# Nanobody mutations against a bacterial S4 domain protein

The target is a bacterial RNA-binding S4 domain-containing protein: MQTSQVKIATEFIKLDALLKFSGVMETGGEAKEAIQGGKVRVNGEVCTMRGKKLRPGDVVELSGVRLTVQ

The starting nanobody, numbered sequentially along the chain: EVQLVESGGGLVQAGGSLRLSCAASGFTFSITPMYWYRQAPGKEREWVAAINPNGYALYADSVKGRFTISRDNSKNTVYLQMNSLKPEDTAVYYCNVFVNISSSISRDYWGQGTQVTVSS

Co-folded model of the target and the binder:
Amino acid sequence: MQTSQVKIATEFIKLDALLKFSGVMETGGEAKEAIQGGKVRVNGEVCTMRGKKLRPGDVVELSGVRLTVQ
Amino acid sequence: EVQLVESGGGLVQAGGSLRLSCAASGFTFSITPMYWYRQAPGKEREWVAAINPNGYALYADSVKGRFTISRDNSKNTVYLQMNSLKPEDTAVYYCNVFVNISSSISRDYWGQGTQVTVSS
């Protein structure tokens, strides 16, 4: 399990934007496919919403990578 | 040691343009996201823009369409092109980097800031 902290600069960041900004996904299409395909967990639960709002303390997991929002 | 040095600020009339630069050192710039913030007198510091190592950029709603963040990894420099400037853009602009020190420890570093003043 690889882990890292990703700083967001606003109150929240949308899930698809987080995946692109962190570099886990290079394109919106990749992020869309992963999220809508049920491959992404937010705080331990599968999330299929690209627009899920993430705030400091939220944890996103995908393909052995764990991102902690800061 | 991490160092960030902003430049390019100044006095400009409303509707004008300025380009800010931030020279960075003391960390691996080419793999690190970079940020611009600003702080007007009496106000809290607010985020303006961010750019990841691959060029994916994010903007605050208040500057979207007017400001463009960019980076040159060969020069360890991040830029902020500010067009259609308004008096409410008047602030000290800060360059910022957020560095993962370990899997559980991270740290913010800030530059000294550069003043942007937009007259009406």

None of these binders was made or tested, so all structures and binding effects are computed predictions.

## The surface around target K7 and F21

The first variant is Y35F/N54H/L58M. In CDR1, Y35 lies against target K7 and F21 and hydrogen-bonds to the K7 backbone. In CDR2, L58 rests on target F21, while N54 has no steady partner. The variant is expected to improve binding and becomes the running best. F35 keeps both packing contacts without the hydroxyl, M58 reaches target I13 as well as F21, and H54 remains free. Framework Y37 now meets target K7. Broader nonpolar contact may explain the gain, though no single mutation can be credited.

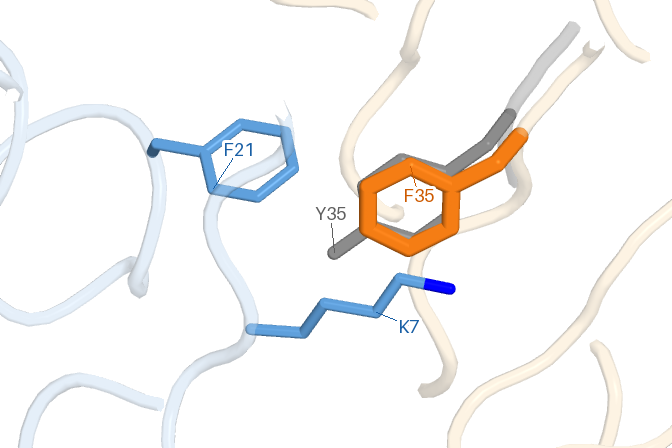
Y35F beside target K7 and F21, with the old side chain in gray, the new one in orange and target residues in blue. Throughout, dashed lines are the polar contacts of just the one model drawn; some don't hold up in repeat predictions, and the text doesn't count them.

## CDR3 along target Q5

S104R replaces a serine whose backbone hydrogen-bonds to target Q5. In the prediction it appears inconsequential for binding, and the running best stands. The arginine only grazes Q5, so its length and charge seem to find no use.

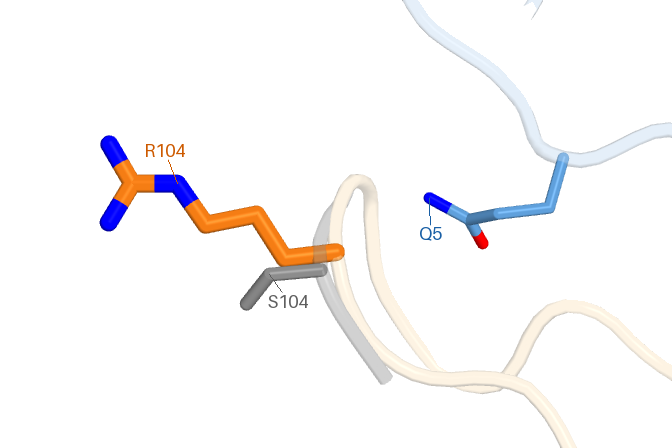
S104R near target Q5.

S102T adds a methyl group to a CDR3 residue with no consistent target contact. The variant is predicted to outperform the running best and is carried forward. T102 merely brushes target Q5, too little to explain the gain. A branched side chain might steady the loop.

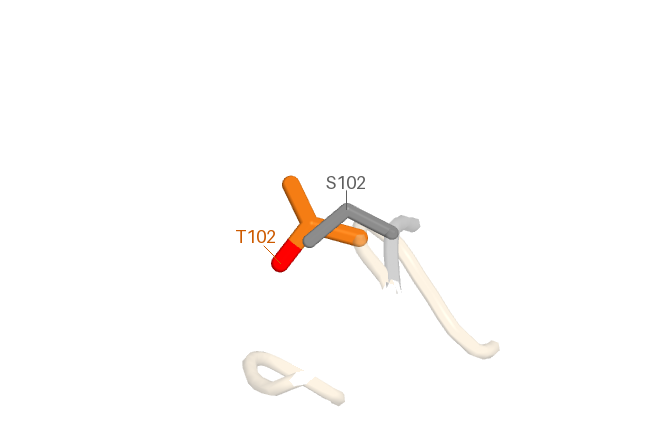
S102T, with no target residue close enough to be drawn.

F98L/S103D/S104T alters three CDR3 residues. F98 packs against target Q5, K7 and Q70, the S103 backbone bonds to Q5, and S104 now only skims Q5. The combination is expected to weaken binding. L98 loses Q5, and binder Y37 loses a hydrogen bond it had formed with target K7. D103 keeps the backbone bond and adds target T3, T104 stays marginal, and binder S106 settles against Q5. These additions apparently cannot offset the losses.

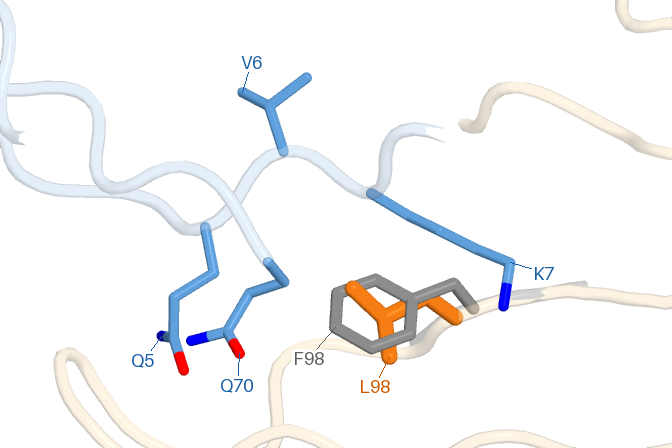
F98L among target Q5, V6, K7 and Q70.

## CDR2 at the target helix

In I51F/N52H/Y56W, I51 hardly reaches target F21, N52 contacts F21 and bonds to the backbone of target K20 and F21, and Y56 lies across both. In the model the change appears severely detrimental to binding. No reliable bound arrangement emerges. Three larger side chains may crowd the helix, but their effects cannot be separated here.

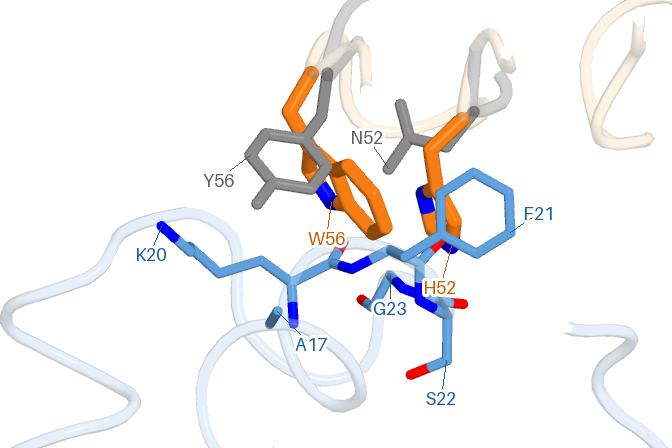
N52H and Y56W laid onto the earlier design's pose, near target A17, K20, F21, S22 and G23.

## Contacts with the target's N-terminal strand

F98L alone removes the ring spanning target Q5, K7 and Q70. The binder is predicted to underperform the running best. Leucine again holds K7 and Q70 but misses Q5. Binder Y37 loses its bond to K7, and binder N100 its packing on Q5. This mutation could therefore account for the earlier CDR3 triple's decline, probably because leucine covers less of the strand than a broad ring.

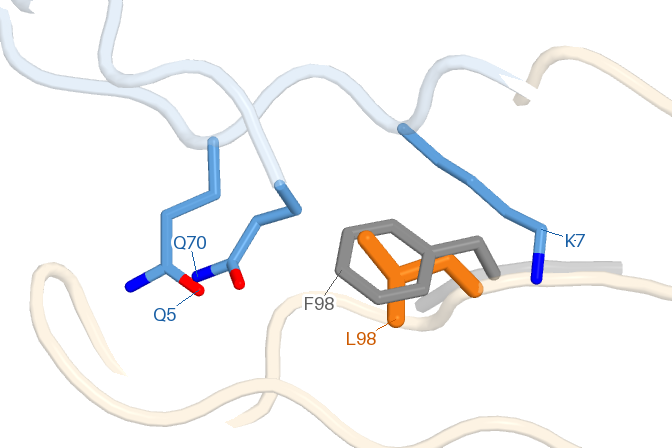
F98L beside target Q5, K7 and Q70.

F35V shrinks the CDR1 residue that now rests on target K7, A9 and F21. It is expected to weaken binding sharply. Valine has no steady contact, and although binder Y37 picks up target A9, both Y37 and binder N96 lose their hydrogen bonds to K7. The ring probably fills the space between strand and helix while holding the lysine near its polar partners.

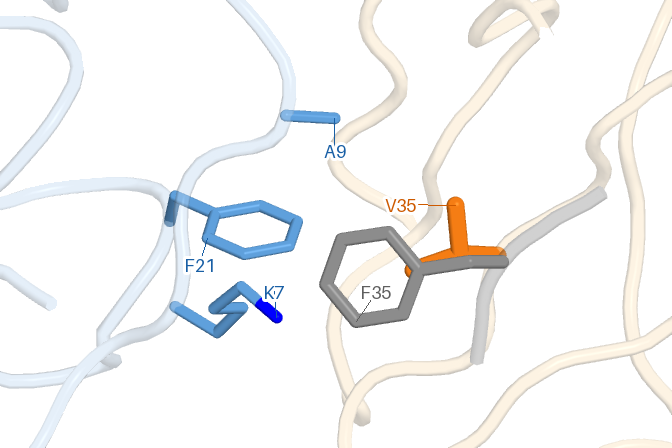
F35V with target K7, A9 and F21.

S106E replaces a CDR3 serine that hydrogen-bonds to target Q5. By prediction, it appears highly detrimental to binding. The complex can no longer be modelled with confidence, so the cause is uncertain. A long, charged glutamate may not fit where a short hydroxyl did.

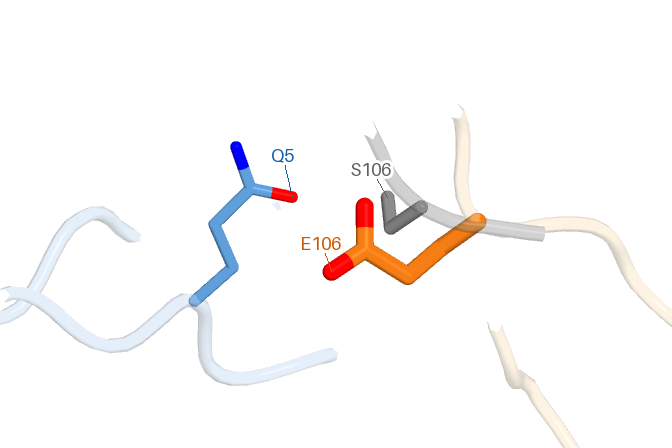
S106E next to target Q5.

## The helix face and the neighboring strand

A50Y/M58E/N96E changes A50, which sits on target F21, M58, which covers target I13 and F21, and N96 in CDR3, which bonds to target K7. The binder is predicted to fall far short of the running best. It has no dependable placement on the target. Tyrosine may overfill the alanine's space, and glutamate at 58 would put charge on a hydrophobic patch, but none of the three mutations is isolated.

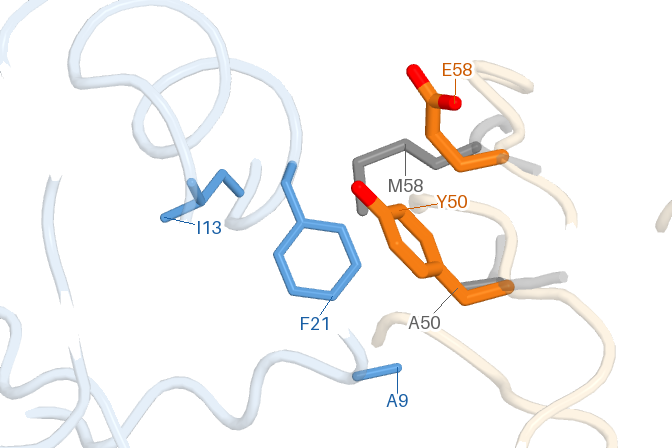
A50Y and M58E near target A9, I13 and F21.

Y56R exchanges the ring lying on target K20 and F21 for a positive side chain. It is expected to weaken binding greatly. R56 still touches K20 and gains a hydrogen bond to the backbone of target E26, but it leaves F21 and brings its charge close to that of K20. Repulsion and lost aromatic packing probably outweigh the new bond.

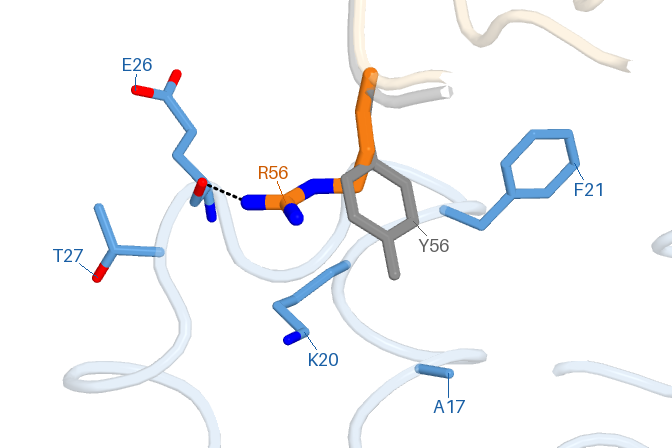
Y56R among target A17, K20, F21, E26 and T27.

P33L/I51L/N100F touches all three loops. P33 packs against target F21, I51 lies at the edge of that residue, and N100 contacts target Q5 and bonds to its backbone. In the model the combination appears very damaging to binding. With no trustworthy complex to inspect, a reshaped CDR1 and a lost backbone bond are only possible explanations.

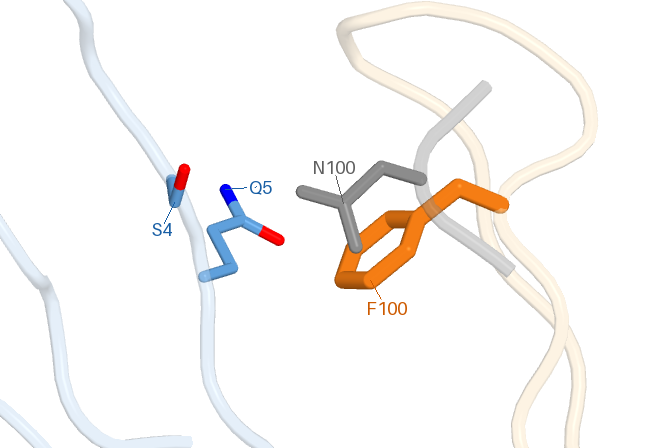
N100F near target S4 and Q5.

N52R/S106R/D108T replaces three polar partners of the target. N52 bonds to the backbone of target K20 and F21, S106 bonds to target Q5, and D108 in CDR3 forms a salt bridge with target K7. The binder is predicted to underperform the running best by a wide margin. Its position on the target is unresolved. Removing an acid and adding two arginines plausibly suits this lysine-bearing surface poorly, and bulk may contribute too.

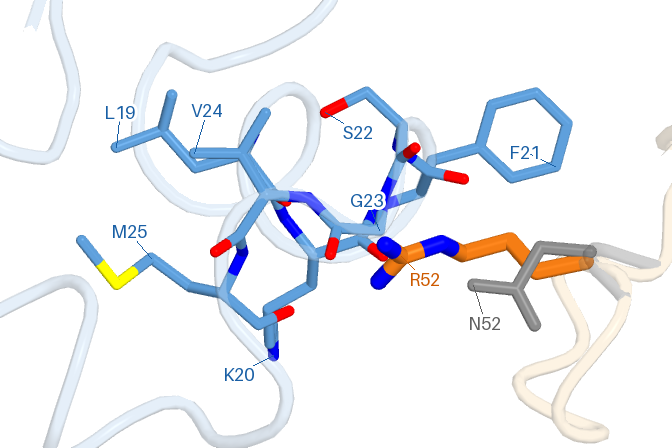
N52R laid onto the earlier design's pose, beside target residues L19 through M25.

## Positions in CDR2 and CDR3

F98H puts a smaller, polar ring where phenylalanine meets target Q5, K7 and Q70. It is expected to weaken binding substantially. H98 stays on K7 and hydrogen-bonds to Q70, but loses Q5. Binder Y37 gives up its bond to K7, and binder N100 loses both its packing and its backbone bond at Q5. Taken with leucine, this suggests that position 98 needs both breadth and nonpolar character to support its neighbors.

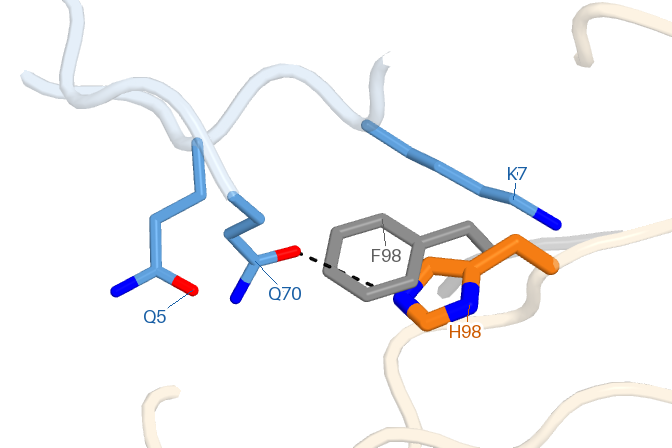
F98H with target Q5, K7 and Q70.

I51F alone enlarges a residue that scarcely touches target F21. In the prediction it appears detrimental to binding. F51 is just as remote from F21, so the contacts offer no explanation, though the ring may disturb the nanobody's own packing. The decline is milder than with I51F/N52H/Y56W, suggesting that the other mutations added to that loss.

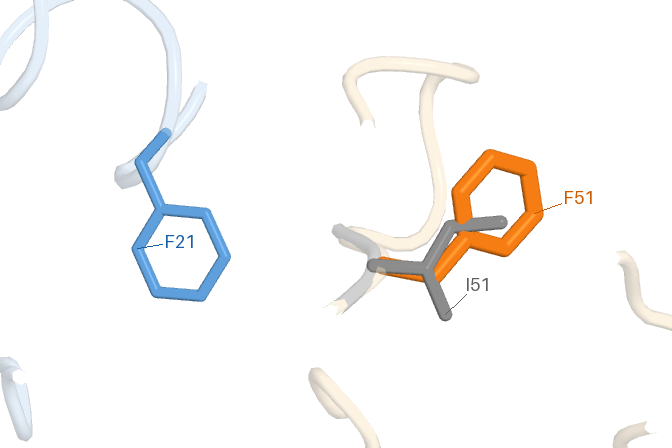
I51F near target F21.

N100F alone removes the amide that lies against target Q5 and bonds to its backbone. The binder is predicted to perform far below the running best. F100 still packs against Q5 but cannot make the bond. Binder F98 loses Q5, and binder Y37 and N96 both lose their bonds to target K7. The asparagine likely keeps CDR3 aligned with the strand, and its replacement could explain the result for P33L/I51L/N100F.

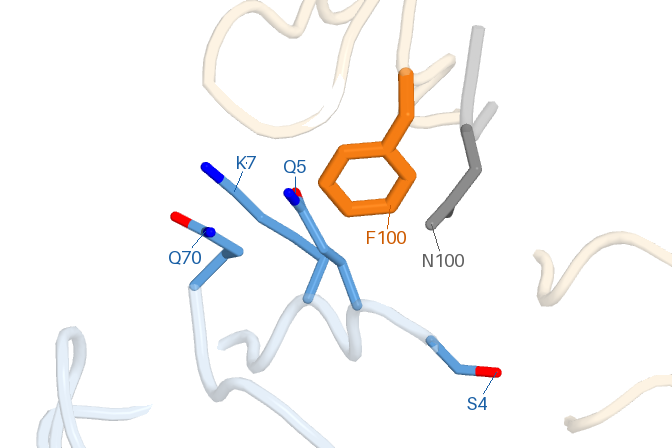
N100F among target S4, Q5, K7 and Q70.

N52G deletes the side chain that contacts target F21 and bonds to the backbone of target K20 and F21. It is expected to improve binding greatly and becomes the running best. G52 itself hardly touches F21, but binder P53 now packs against target S22 and G23, and binder H54 hydrogen-bonds to the G23 backbone. Glycine's small size and flexibility probably let CDR2 close over the end of the helix, which seems worth more than the asparagine's bonds. The poor results with histidine and arginine here fit that reading, although both came with other mutations.

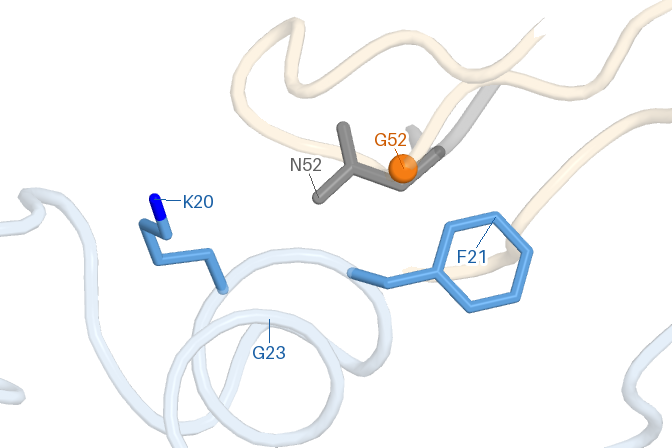
N52G beside target K20, F21 and G23.

## CDR1, CDR2 and the CDR3 tip

In F35L/A50S/I105P, F35 covers target K7, A9 and F21, A50 rests on F21, and I105 in CDR3 only brushes target Q5. In the model the combination appears detrimental to binding. L35 barely reaches K7 and A9 and loses F21, while S50 keeps F21 and P105 remains peripheral. Binder N100 loses its packing on target S4 and Q5, along with its backbone bond. The thinner contact at 35 echoes F35V, but proline may also bend CDR3 away.

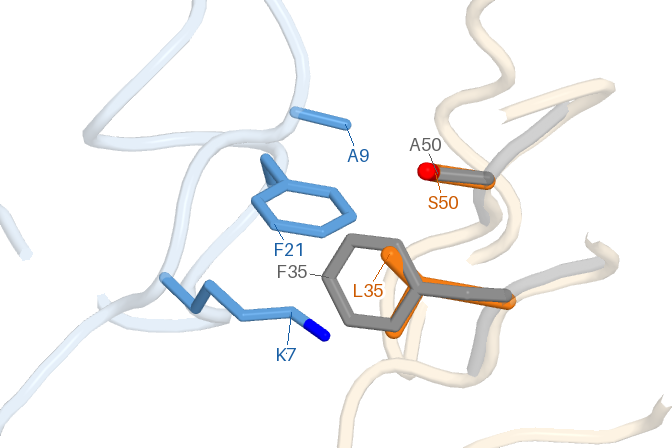
F35L and A50S with target K7, A9 and F21.

I105T places a smaller, polar residue at that marginal contact with target Q5. The binder is predicted to perform like the running best, and the mutation is not kept. T105 also just skims Q5, and binder S104 loses its backbone bond to Q5 at no evident cost. This side chain seems to contribute little to the interface.

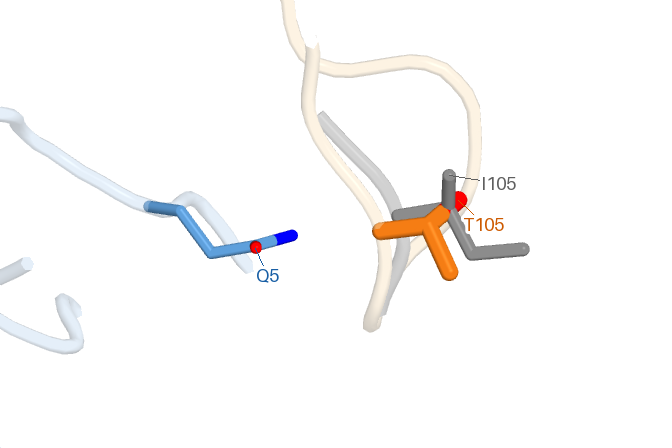
I105T near target Q5.

## What the target favors

The best design overall carries Y35F/N52G/N54H/L58M/S102T. Its interface is modelled with confidence, and it is predicted to bind far better than the starting nanobody.

Its sequence is: EVQLVESGGGLVQAGGSLRLSCAASGFTFSITPMFWYRQAPGKEREWVAAIGPHGYAMYADSVKGRFTISRDNSKNTVYLQMNSLKPEDTAVYYCNVFVNITSSISRDYWGQGTQVTVSS

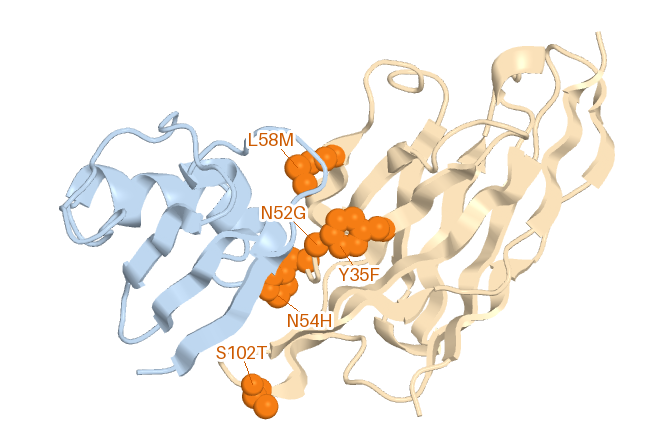
The final complex, with the target in pale blue, the binder in pale orange and side chains that differ from the start as orange spheres.

Around target F21, the predictions favor a largely nonpolar cradle of binder P33, F35, A50, Y56 and M58, with framework W47 covering target A9 and T10. Positions 35 and 56 do best with aromatic rings. Glycine is favored at 52, apparently letting binder P53 and H54 reach the target around G23.

Along the strand, the predictions favor phenylalanine at binder position 98, spanning target Q5, K7 and Q70, with small polar N100 and S106 bonding to Q5. Target K7 takes hydrogen bonds from binder Y37 and N96 and a salt bridge from D108, although these three were never changed alone. Binder positions 104 and 105 tolerate some variation, and threonine is preferred to serine at 102.

The predictions argue against shrinking the rings at 35 and 98, adding bulk at 51, 100 and probably 52, putting glutamate at 106, or placing positive charge beside target K20. A new hydrogen bond, as with R56 or H98, is not expected to repay the loss of aromatic packing.